Designing a minibinder against a bacterial cell-wall ligase

Target, UDP-N-acetylmuramate-alanine ligase from bacteria (possibly one domain of it): MTKYHFVGIKGTGMSALAQILQGLHHEVQGSDYDKRFFTQRALEDKKIKLLPFTEANISSDEVVIAGNAFPDQHEEISKAREMGVPVYRYYDFWACWRRTIQVSR
Starting binder, a minibinder of 92 residues: MSITEAILILIDIELIIKQFKDGLEEEIDDELVFEQLENFVKDDKRFTANPEFVEVYEKYKGISAKLLLKGLIEVHKKEYKKTEKELKKLLQ

Predicted structure:
């Protein structure tokens, strides 16, 4: 079980990945803009925690998955890198995780 | 590509498609939903690697988000059914 924090969790691919990881019994949360986005209903139905952007969201026991649209200067991404928390871009995480699944069975 | 990986990609696509369906049902900025749907299908390797998804995109791009989405759902059901059959064979 791993704790995942998504930066830009309302992104179409990000929200789908968040739901998959939660279904595999990982802890999942994420941040995004406050404006309601069309992906938000699925996240709310799954009771995935939705947060405003703040560097306070980042803790040392998390793995951060960052949407590709968010620059390294983003407050949460900067904080995670400063703390030495693992940070993956969406496509990099997906590629790495697919390899892990192939190895496991 | 392994069968387990293929199933996971199909589950991921299903979740993505459902989000677009939810957006159209809730009428949350229909123009944004349509734009995002077209861009996703046009540019995402999970869709562009499958010529049947590409055919649906080419047929309905710029025409109807509902028809594009309906077509994507039908291709996905077909692909999922094929992958399930293959999995059942391997588990025999």

The target enzyme attaches L-alanine to a precursor of the bacterial cell wall. The site used here mixes greasy and charged surface. The target's A16, I20, F37, F38, W94, W97 and I101 offer nonpolar contact, while K10, K35, R36, R41, R98 and R99 make much of it positively charged, with the acids D32 and D92 as exceptions.

The starting binder meets this surface mostly with its first helix. Near the beginning of that helix, E5 forms a salt bridge with the target's R98; in the middle, L15 sits against A16, Q19 and I20; toward the end, F20 lies against T12 and F38. A loop then brings E26 to R36 and R41, and the second helix adds L32, V33, Q36 and F40. Structures and outcomes alike are computed, not measured, so everything below is a plausible prediction that no experiment has confirmed. Each variant starts from the running best, the strongest predicted design so far.

Had the design taken L15->Q, would it be expected to hold onto the target more firmly? The leucine sits mid-helix against the target's A16, Q19 and I20. No, far less firmly, according to the model, and the starting design stays the running best. The variant has no reliably predicted placement, so there are no new contacts to read. A likely reason is that glutamine brings a polar group to a largely nonpolar spot.

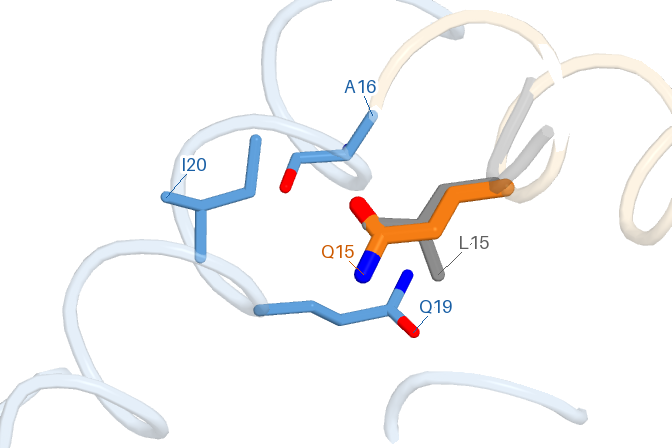
Close-up of L15->Q laid onto the earlier design's pose, with the old side chain gray, the new one orange and the target's A16, Q19 and I20 blue. Here and below, any dashes link polar atoms that lie close in one sampled model; only those that persist from model to model count as bonds in the text.

With L15->V, Q19->E, D22->N and V33->A together, is predicted binding tightened or loosened? L15 has the contacts just described. The binder's Q19 hydrogen-bonds to the target's T12 backbone and to S15 and Q19, and also touches F38 and T39. D22 rests on R41, and V33, on the second helix, on F38. Loosened, and badly, by the look of the prediction; the running best is unchanged. The model cannot settle the binder on the site. D22->N does remove a negative charge beside an arginine, but four simultaneous mutations cannot be told apart.

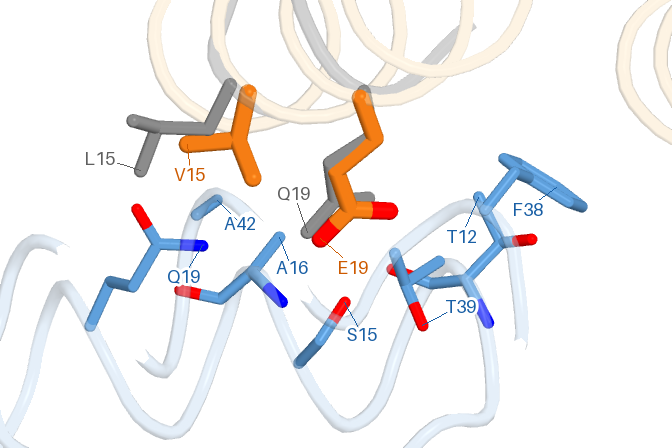
Close-up of L15->V and Q19->E laid onto the earlier design's pose, with the target's T12, S15, A16, Q19, F38, T39 and A42.

What's the predicted verdict on L8->R, D12->Y, E26->P and F40->L? On the first helix, L8 touches the target's W97 and I101, and D12 touches I20 and W94. E26, in the loop, has salt bridges to R36 and R41, and F40, on the second helix, meets T12. Unfavorable: much weaker binding is expected, and the running best stands. No dependable complex is predicted. L8->R puts a positive charge in a neighborhood that already holds R98, and E26->P gives up an acid facing two arginines, so either could contribute, though neither is isolated.

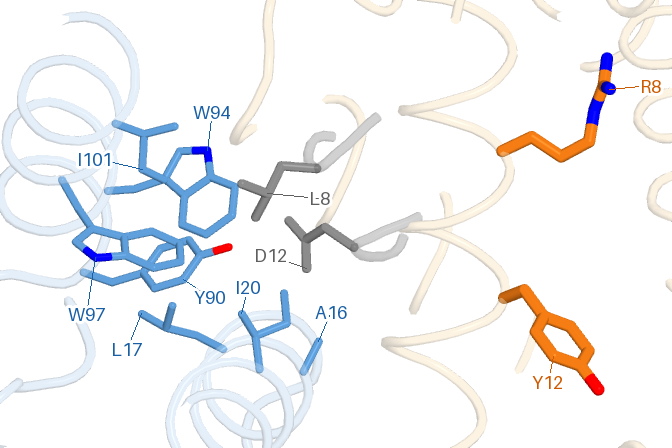
Close-up of L8->R and D12->Y laid onto the earlier design's pose, with the target's A16, L17, I20, Y90, W94, W97 and I101.

Had the design taken E5->L, L15->P, I16->V and I28->T, would the model expect a firmer hold? E5 pairs with the target's R98 and hydrogen-bonds to Q102. L15 covers A16, Q19 and I20, its neighbor I16 touches T12, and I28, in the loop, touches R36. No, a far less firm one, so nothing is carried forward. The predicted placement is too uncertain to trust. Proline tends to disrupt helices, which makes L15->P an obvious suspect, but the set doesn't prove it.

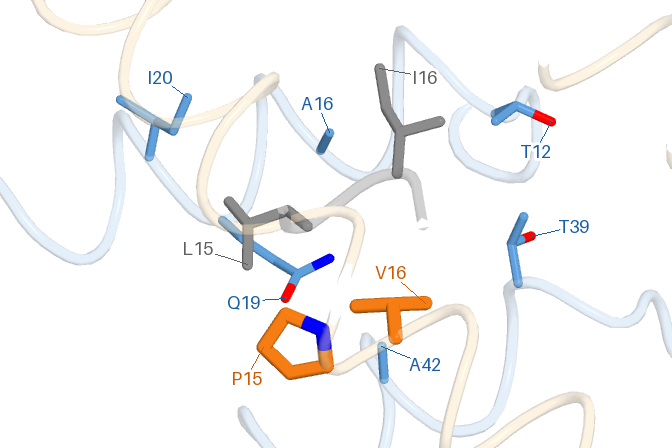
Close-up of L15->P and I16->V laid onto the earlier design's pose, with the target's T12, A16, Q19, I20, T39 and A42.

With E5->Q, L8->V, Q19->Y and D22->E, does predicted binding tighten or loosen? These four first-helix positions face, in order, the target's R98 and Q102; W97 and I101; the T12, S15 and Q19 hydrogen bonds along with F38 and T39; and R41. Loosened, by a wide margin in the model's estimate, and the running best remains the starting design. Again there is no firm placement. E5->Q keeps roughly the same size but loses the charge that pairs with R98, a plausible cost among several.

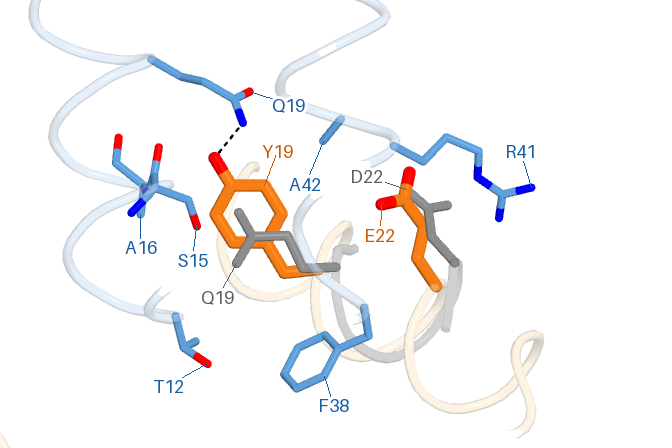
Close-up of Q19->Y and D22->E, with the target's T12, S15, A16, Q19, F38, R41 and A42.

What's the predicted verdict on L15->M, made alone? This is the same leucine, against the target's A16, Q19 and I20. Unfavorable: weaker binding is expected, and leucine is kept. The model gives no placement solid enough to list contacts. Methionine is nonpolar too, so greasiness alone doesn't seem to satisfy this spot; leucine's particular shape may matter as well.

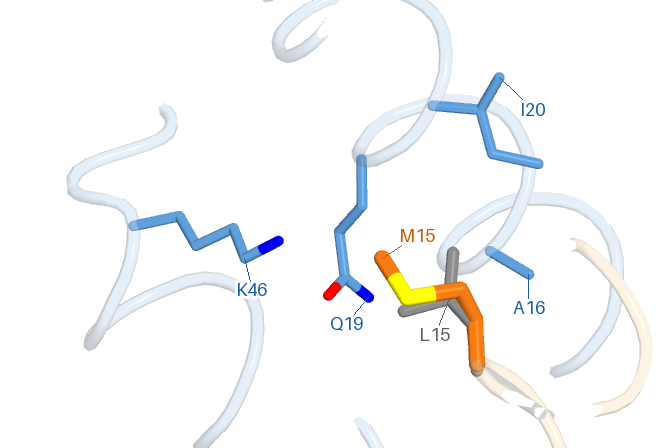
Close-up of L15->M, with the target's A16, Q19, I20 and K46.

Had the design taken Q19->L alone, would it be expected to grip more firmly? The mutation gives up the binder glutamine's hydrogen bonds to the target's T12 backbone, S15 and Q19, and puts a nonpolar side chain near F38 and T39. Yes, far more firmly, the model predicts, and this variant becomes the running best. L19 itself now touches only T39. Elsewhere, T4 reaches I101, I11 reaches I20, and I28 moves from R36 to F38, while D22 loses R41. One likely reason is that leucine has no polar group to bury at the interface, a saving that may outweigh the lost hydrogen bonds.

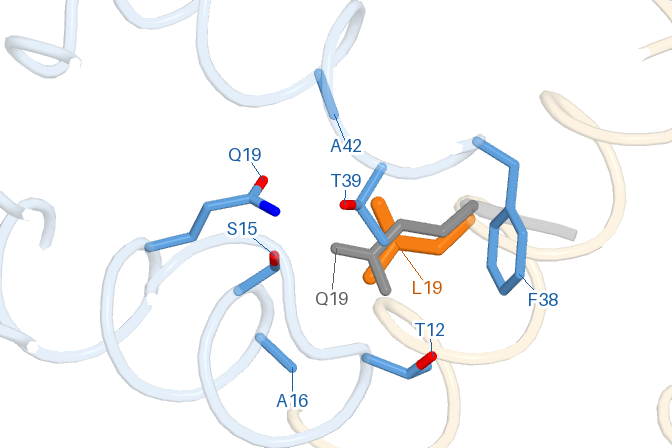
Close-up of Q19->L, with the target's T12, S15, A16, Q19, F38, T39 and A42.

With T4->N, is predicted binding tightened or loosened? T4, near the start of the first helix, touches the target's I101, Q102 and V103. Seemingly neither; the model sees no real difference, and the running best keeps its threonine. N4 still meets Q102 and V103 but drops I101, and I9 loses R98. Both side chains are small and polar, which may be why so little changes.

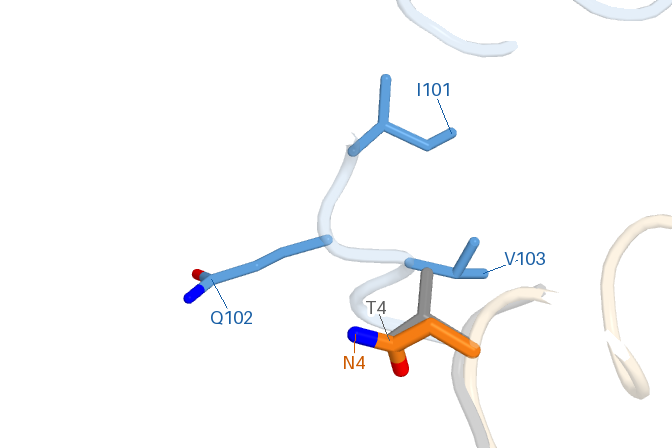
Close-up of T4->N, with the target's I101, Q102 and V103.

What's the predicted verdict on I28->L, L32->Y, Q36->G and D43->T? I28 touches the target's F38, and L32 touches K35 and F37. Q36 hydrogen-bonds to the backbone of K10 and F38 and to T39 while resting on F37 and F38. D43, in the loop after the second helix, hydrogen-bonds to the N68 backbone and touches Y90. Unfavorable: much weaker binding is expected, and the running best is unchanged. No stable arrangement emerges. Q36->G removes a whole side chain along with its contacts, a likely loss, but three other changes come with it.

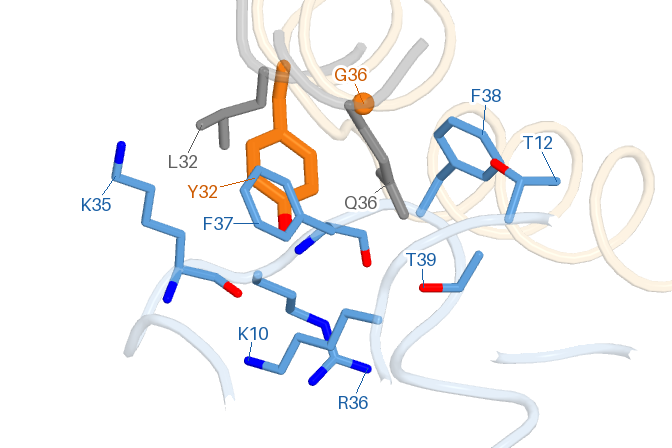
Close-up of L32->Y and Q36->G laid onto the earlier design's pose, with the target's K10, T12, K35, R36, F37, F38 and T39.

Had the design taken G23->A, would the model expect a firmer hold? G23 lies near the end of the first helix and only grazes the target's F38. No, a far less firm one, and glycine stays. The model loses confidence in where the binder sits. Such a light contact doesn't explain so large an effect; perhaps there is simply no room for even one extra methyl group.

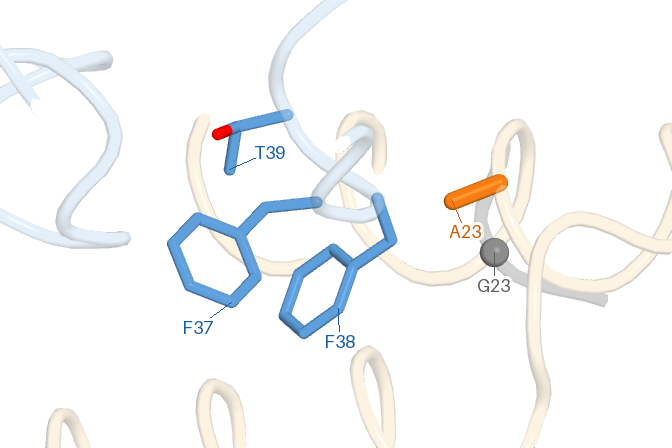
Close-up of G23->A laid onto the earlier design's pose, with the target's F37, F38 and T39.

With T4->E, E5->K, I16->D and I28->F, does predicted binding tighten or loosen? T4 touches the target's I101, Q102 and V103; E5 pairs with R98 and touches R99; I16 touches T12; I28 touches F38. Loosened, and severely, by the model's reckoning, so the running best stands. No credible placement is found. E5->K sets a positive charge against two arginines, where repulsion is likely, though the other three mutations may share the blame.

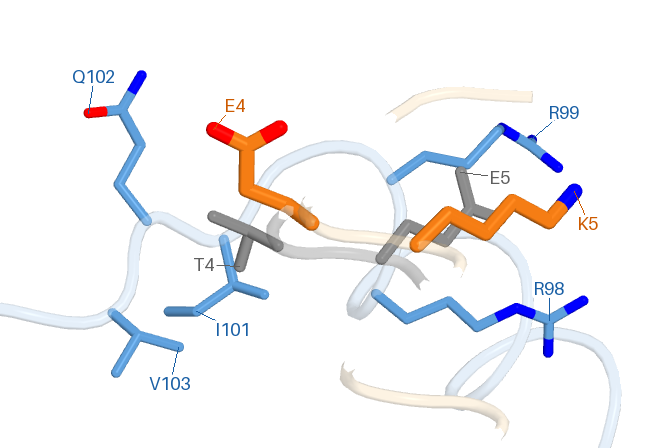
Close-up of T4->E and E5->K laid onto the earlier design's pose, with the target's R98, R99, I101, Q102 and V103.

What's the predicted verdict on D43->N? The aspartate hydrogen-bonds to the target's N68 backbone and touches N68 and Y90. Unfavorable: much weaker binding is expected, and D43 is retained. The variant's position can't be read with confidence. Asparagine is about the same size and still polar, so the missing negative charge is the likeliest culprit, but the contacts don't settle it.

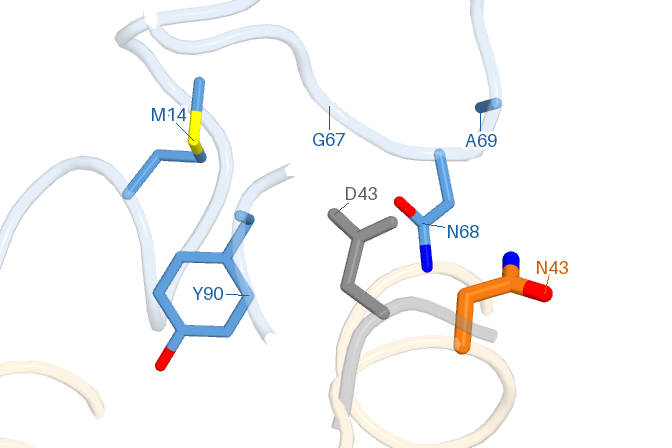
Close-up of D43->N laid onto the earlier design's pose, with the target's M14, G67, N68, A69 and Y90.

Had the design taken Q36->R, would it be expected to hold on more firmly? This second-helix glutamine has hydrogen bonds to the target's K10 and F38 backbones and to T39, and rests on F37 and F38. Yes, more firmly, the model predicts, and the variant becomes the running best. The binder's R36 forms a salt bridge with D32 and touches K10 and F37. D29 now pairs with K35, V33 reaches F37, and E26 trades R41 for F38; L8 loses W97 and I28 loses F38. Pairing opposite charges at D32 is a likely source of the gain.

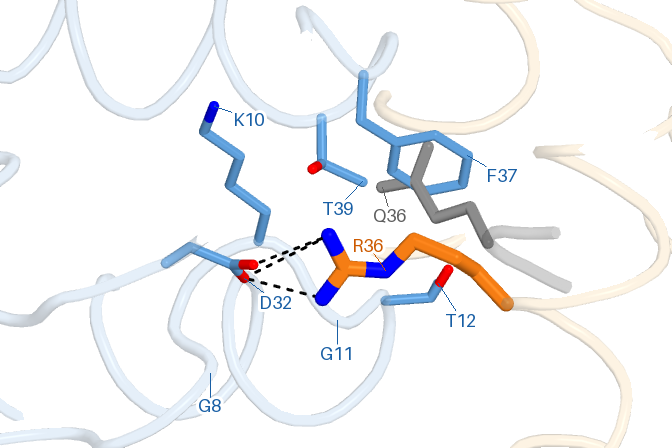
Close-up of Q36->R, with the target's G8, K10, G11, T12, D32, F37 and T39.

With K45->E, is predicted binding tightened or loosened? K45, in the loop after the second helix, lies against the target's Y91. Loosened, by a large margin in the prediction, and the lysine stays. The binder shifts on the site: E45 finds no lasting partner, and the contacts of E5 with R98, I16 with T12 and V33 with F37 disappear. These losses fit a weaker grip, but they don't show why this one mutation sets off the shift.

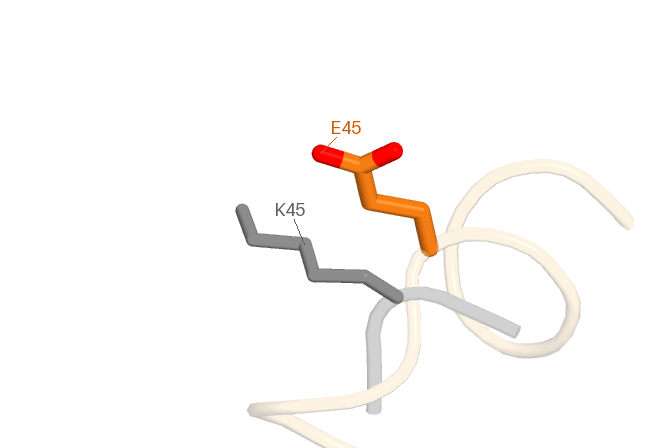
Close-up of K45->E, with the old binder laid onto the new pose and no target residue close enough to be drawn.

What's the predicted verdict on E5->K, G23->F, R36->V and K45->L? E5 pairs with the target's R98, G23 grazes F38, the binder's R36 pairs with D32 and touches K10 and F37, and K45 touches Y91. Unfavorable: binding is expected to be much weaker, and the running best holds. The model offers no trustworthy pose. Two salt bridges lose the charge they depend on, a likely part of the damage, though the set can't apportion it.

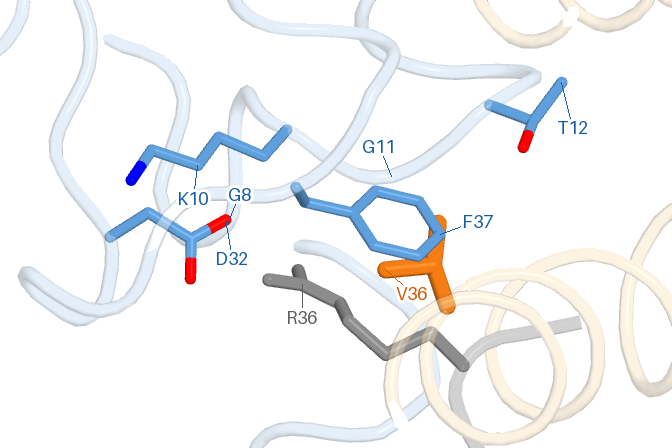
Close-up of R36->V laid onto the earlier design's pose, with the target's G8, K10, G11, T12, D32 and F37.

Had the design taken T4->V, F20->W, D29->Y and L37->S, would a firmer hold be expected? T4 touches the target's I101, F20 lies against T12 and F38, D29 pairs with K35, and L37 barely reaches T12. No, a far less firm one, on the model's evidence, so all four are dropped. The binder can't be placed with any certainty. D29->Y removes the acid that pairs with K35, a probable loss, but not one that can be separated from the rest.

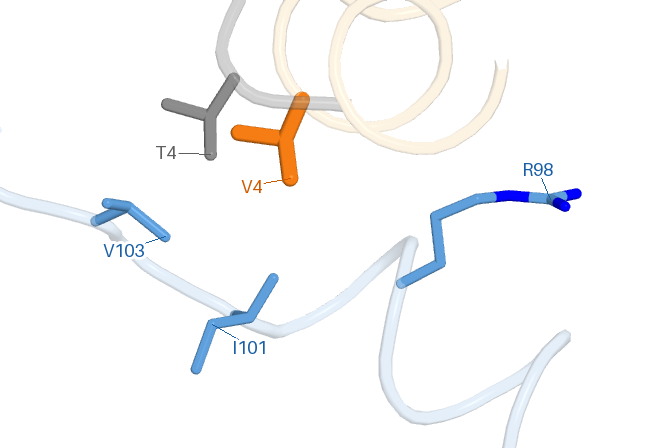
Close-up of T4->V laid onto the earlier design's pose, with the target's R98, I101 and V103.

With I16->V, N39->D, F47->L and A49->G, does predicted binding tighten or loosen? I16 touches the target's T12 and A16, and N39, on the second helix, grazes A69. F47 and A49, in the following loop, have no lasting contact. Tightened, by the look of the prediction, and all four mutations are carried forward. V16 keeps T12 but loses A16, and D39 only skims N68 and A69. L8 regains W97, and the backbones of K45 and R46 both hydrogen-bond to R98. Those new contacts may help, but nothing shows which mutation brings them about.

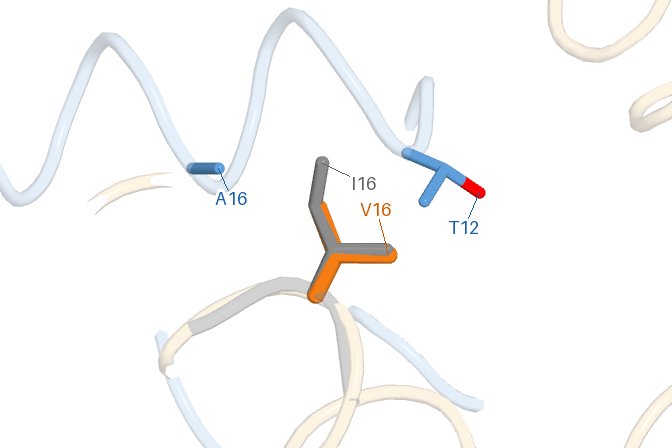
Close-up of I16->V, with the target's T12 and A16.

What's the predicted verdict on K45->E in this new background? K45 now touches the target's Y91, pairs with D92 and hydrogen-bonds to R98 through its backbone. Indifferent: no real change is expected, and the running best keeps its lysine. E45 has no lasting contact. V16 loses T12, and R46 gives up W94 and its backbone bond to R98, but D12 gains I20, D43 gains Y90 and R46 gains Y91. These exchanges may roughly balance.

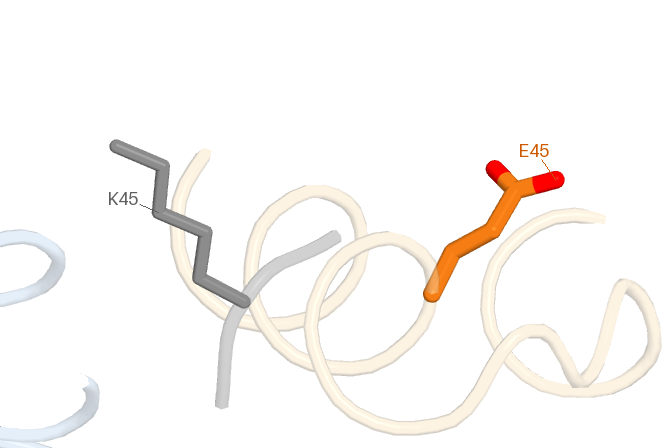
Close-up of K45->E in the newer background, with the old binder laid onto the new pose and no target residue close enough to be drawn.

Had the design taken T4->R, E25->W, L37->I and K45->L, would the model expect it to hold more firmly? T4 touches the target's I101 and V103, E25 pairs with R41 at the end of the first helix, L37 grazes T12, and K45 has the Y91, D92 and R98 contacts just described. No, far less firmly, and the running best is untouched. No convincing complex is predicted. E25->W discards a negative charge facing an arginine, a likely cost, but the four mutations can't be separated.

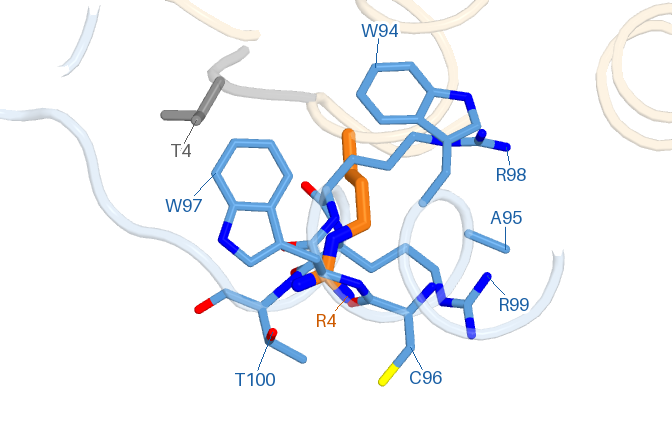
Close-up of T4->R laid onto the earlier design's pose, with the target's W94, A95, C96, W97, R98, R99 and T100.

The best design overall is therefore the one carrying Q19->L, Q36->R, I16->V, N39->D, F47->L and A49->G, with predicted binding far stronger than the starting binder's: MSITEAILILIDIELVIKLFKDGLEEEIDDELVFERLEDFVKDDKRLTGNPEFVEVYEKYKGISAKLLLKGLIEVHKKEYKKTEKELKKLLQ

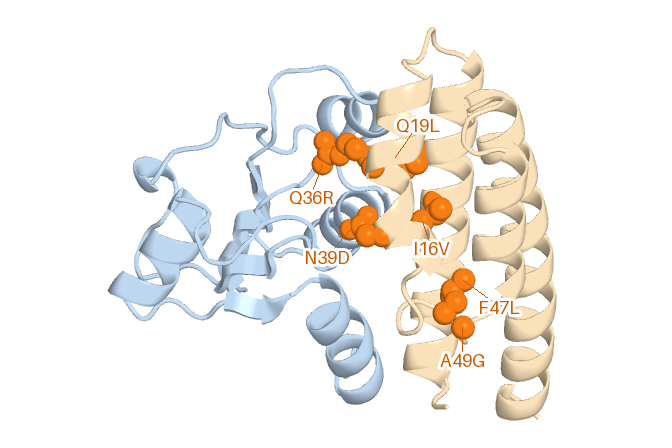
The whole final complex, with the target pale blue, the binder pale orange and the side chains that differ from the start shown as orange spheres.

What does this target want from a binder? The predictions favor a first helix with a nonpolar middle. Position 15 calls for leucine against the target's A16, Q19 and I20: glutamine and methionine each do worse there on their own. Position 19 also favors leucine, the clearest single gain, even at the cost of several hydrogen bonds. Position 23 favors glycine, since even alanine is predicted to be costly.

Around that core, charge should complement the target. Arginine at position 36 suits D32, and aspartate at 43 is favored over asparagine. Acids at positions 5, 22, 25, 26 and 29 face the target's lysines and arginines in the final model. Keeping them is sensible, but their replacements were only tried in groups, so their individual worth is unproven. The same caution applies to the nonpolar residues at 8, 20, 32, 33 and 40.

Some positions look more forgiving. Asparagine does about as well as threonine at position 4, and valine is tolerated at 16 within a favorable set. Position 45 depends on its surroundings: glutamate is harmful in one background and neutral in another. What to avoid, then, is polar substitution at 15, added bulk at 23, loss of the acid at 43, and, more tentatively, positive charge facing R98 and R99.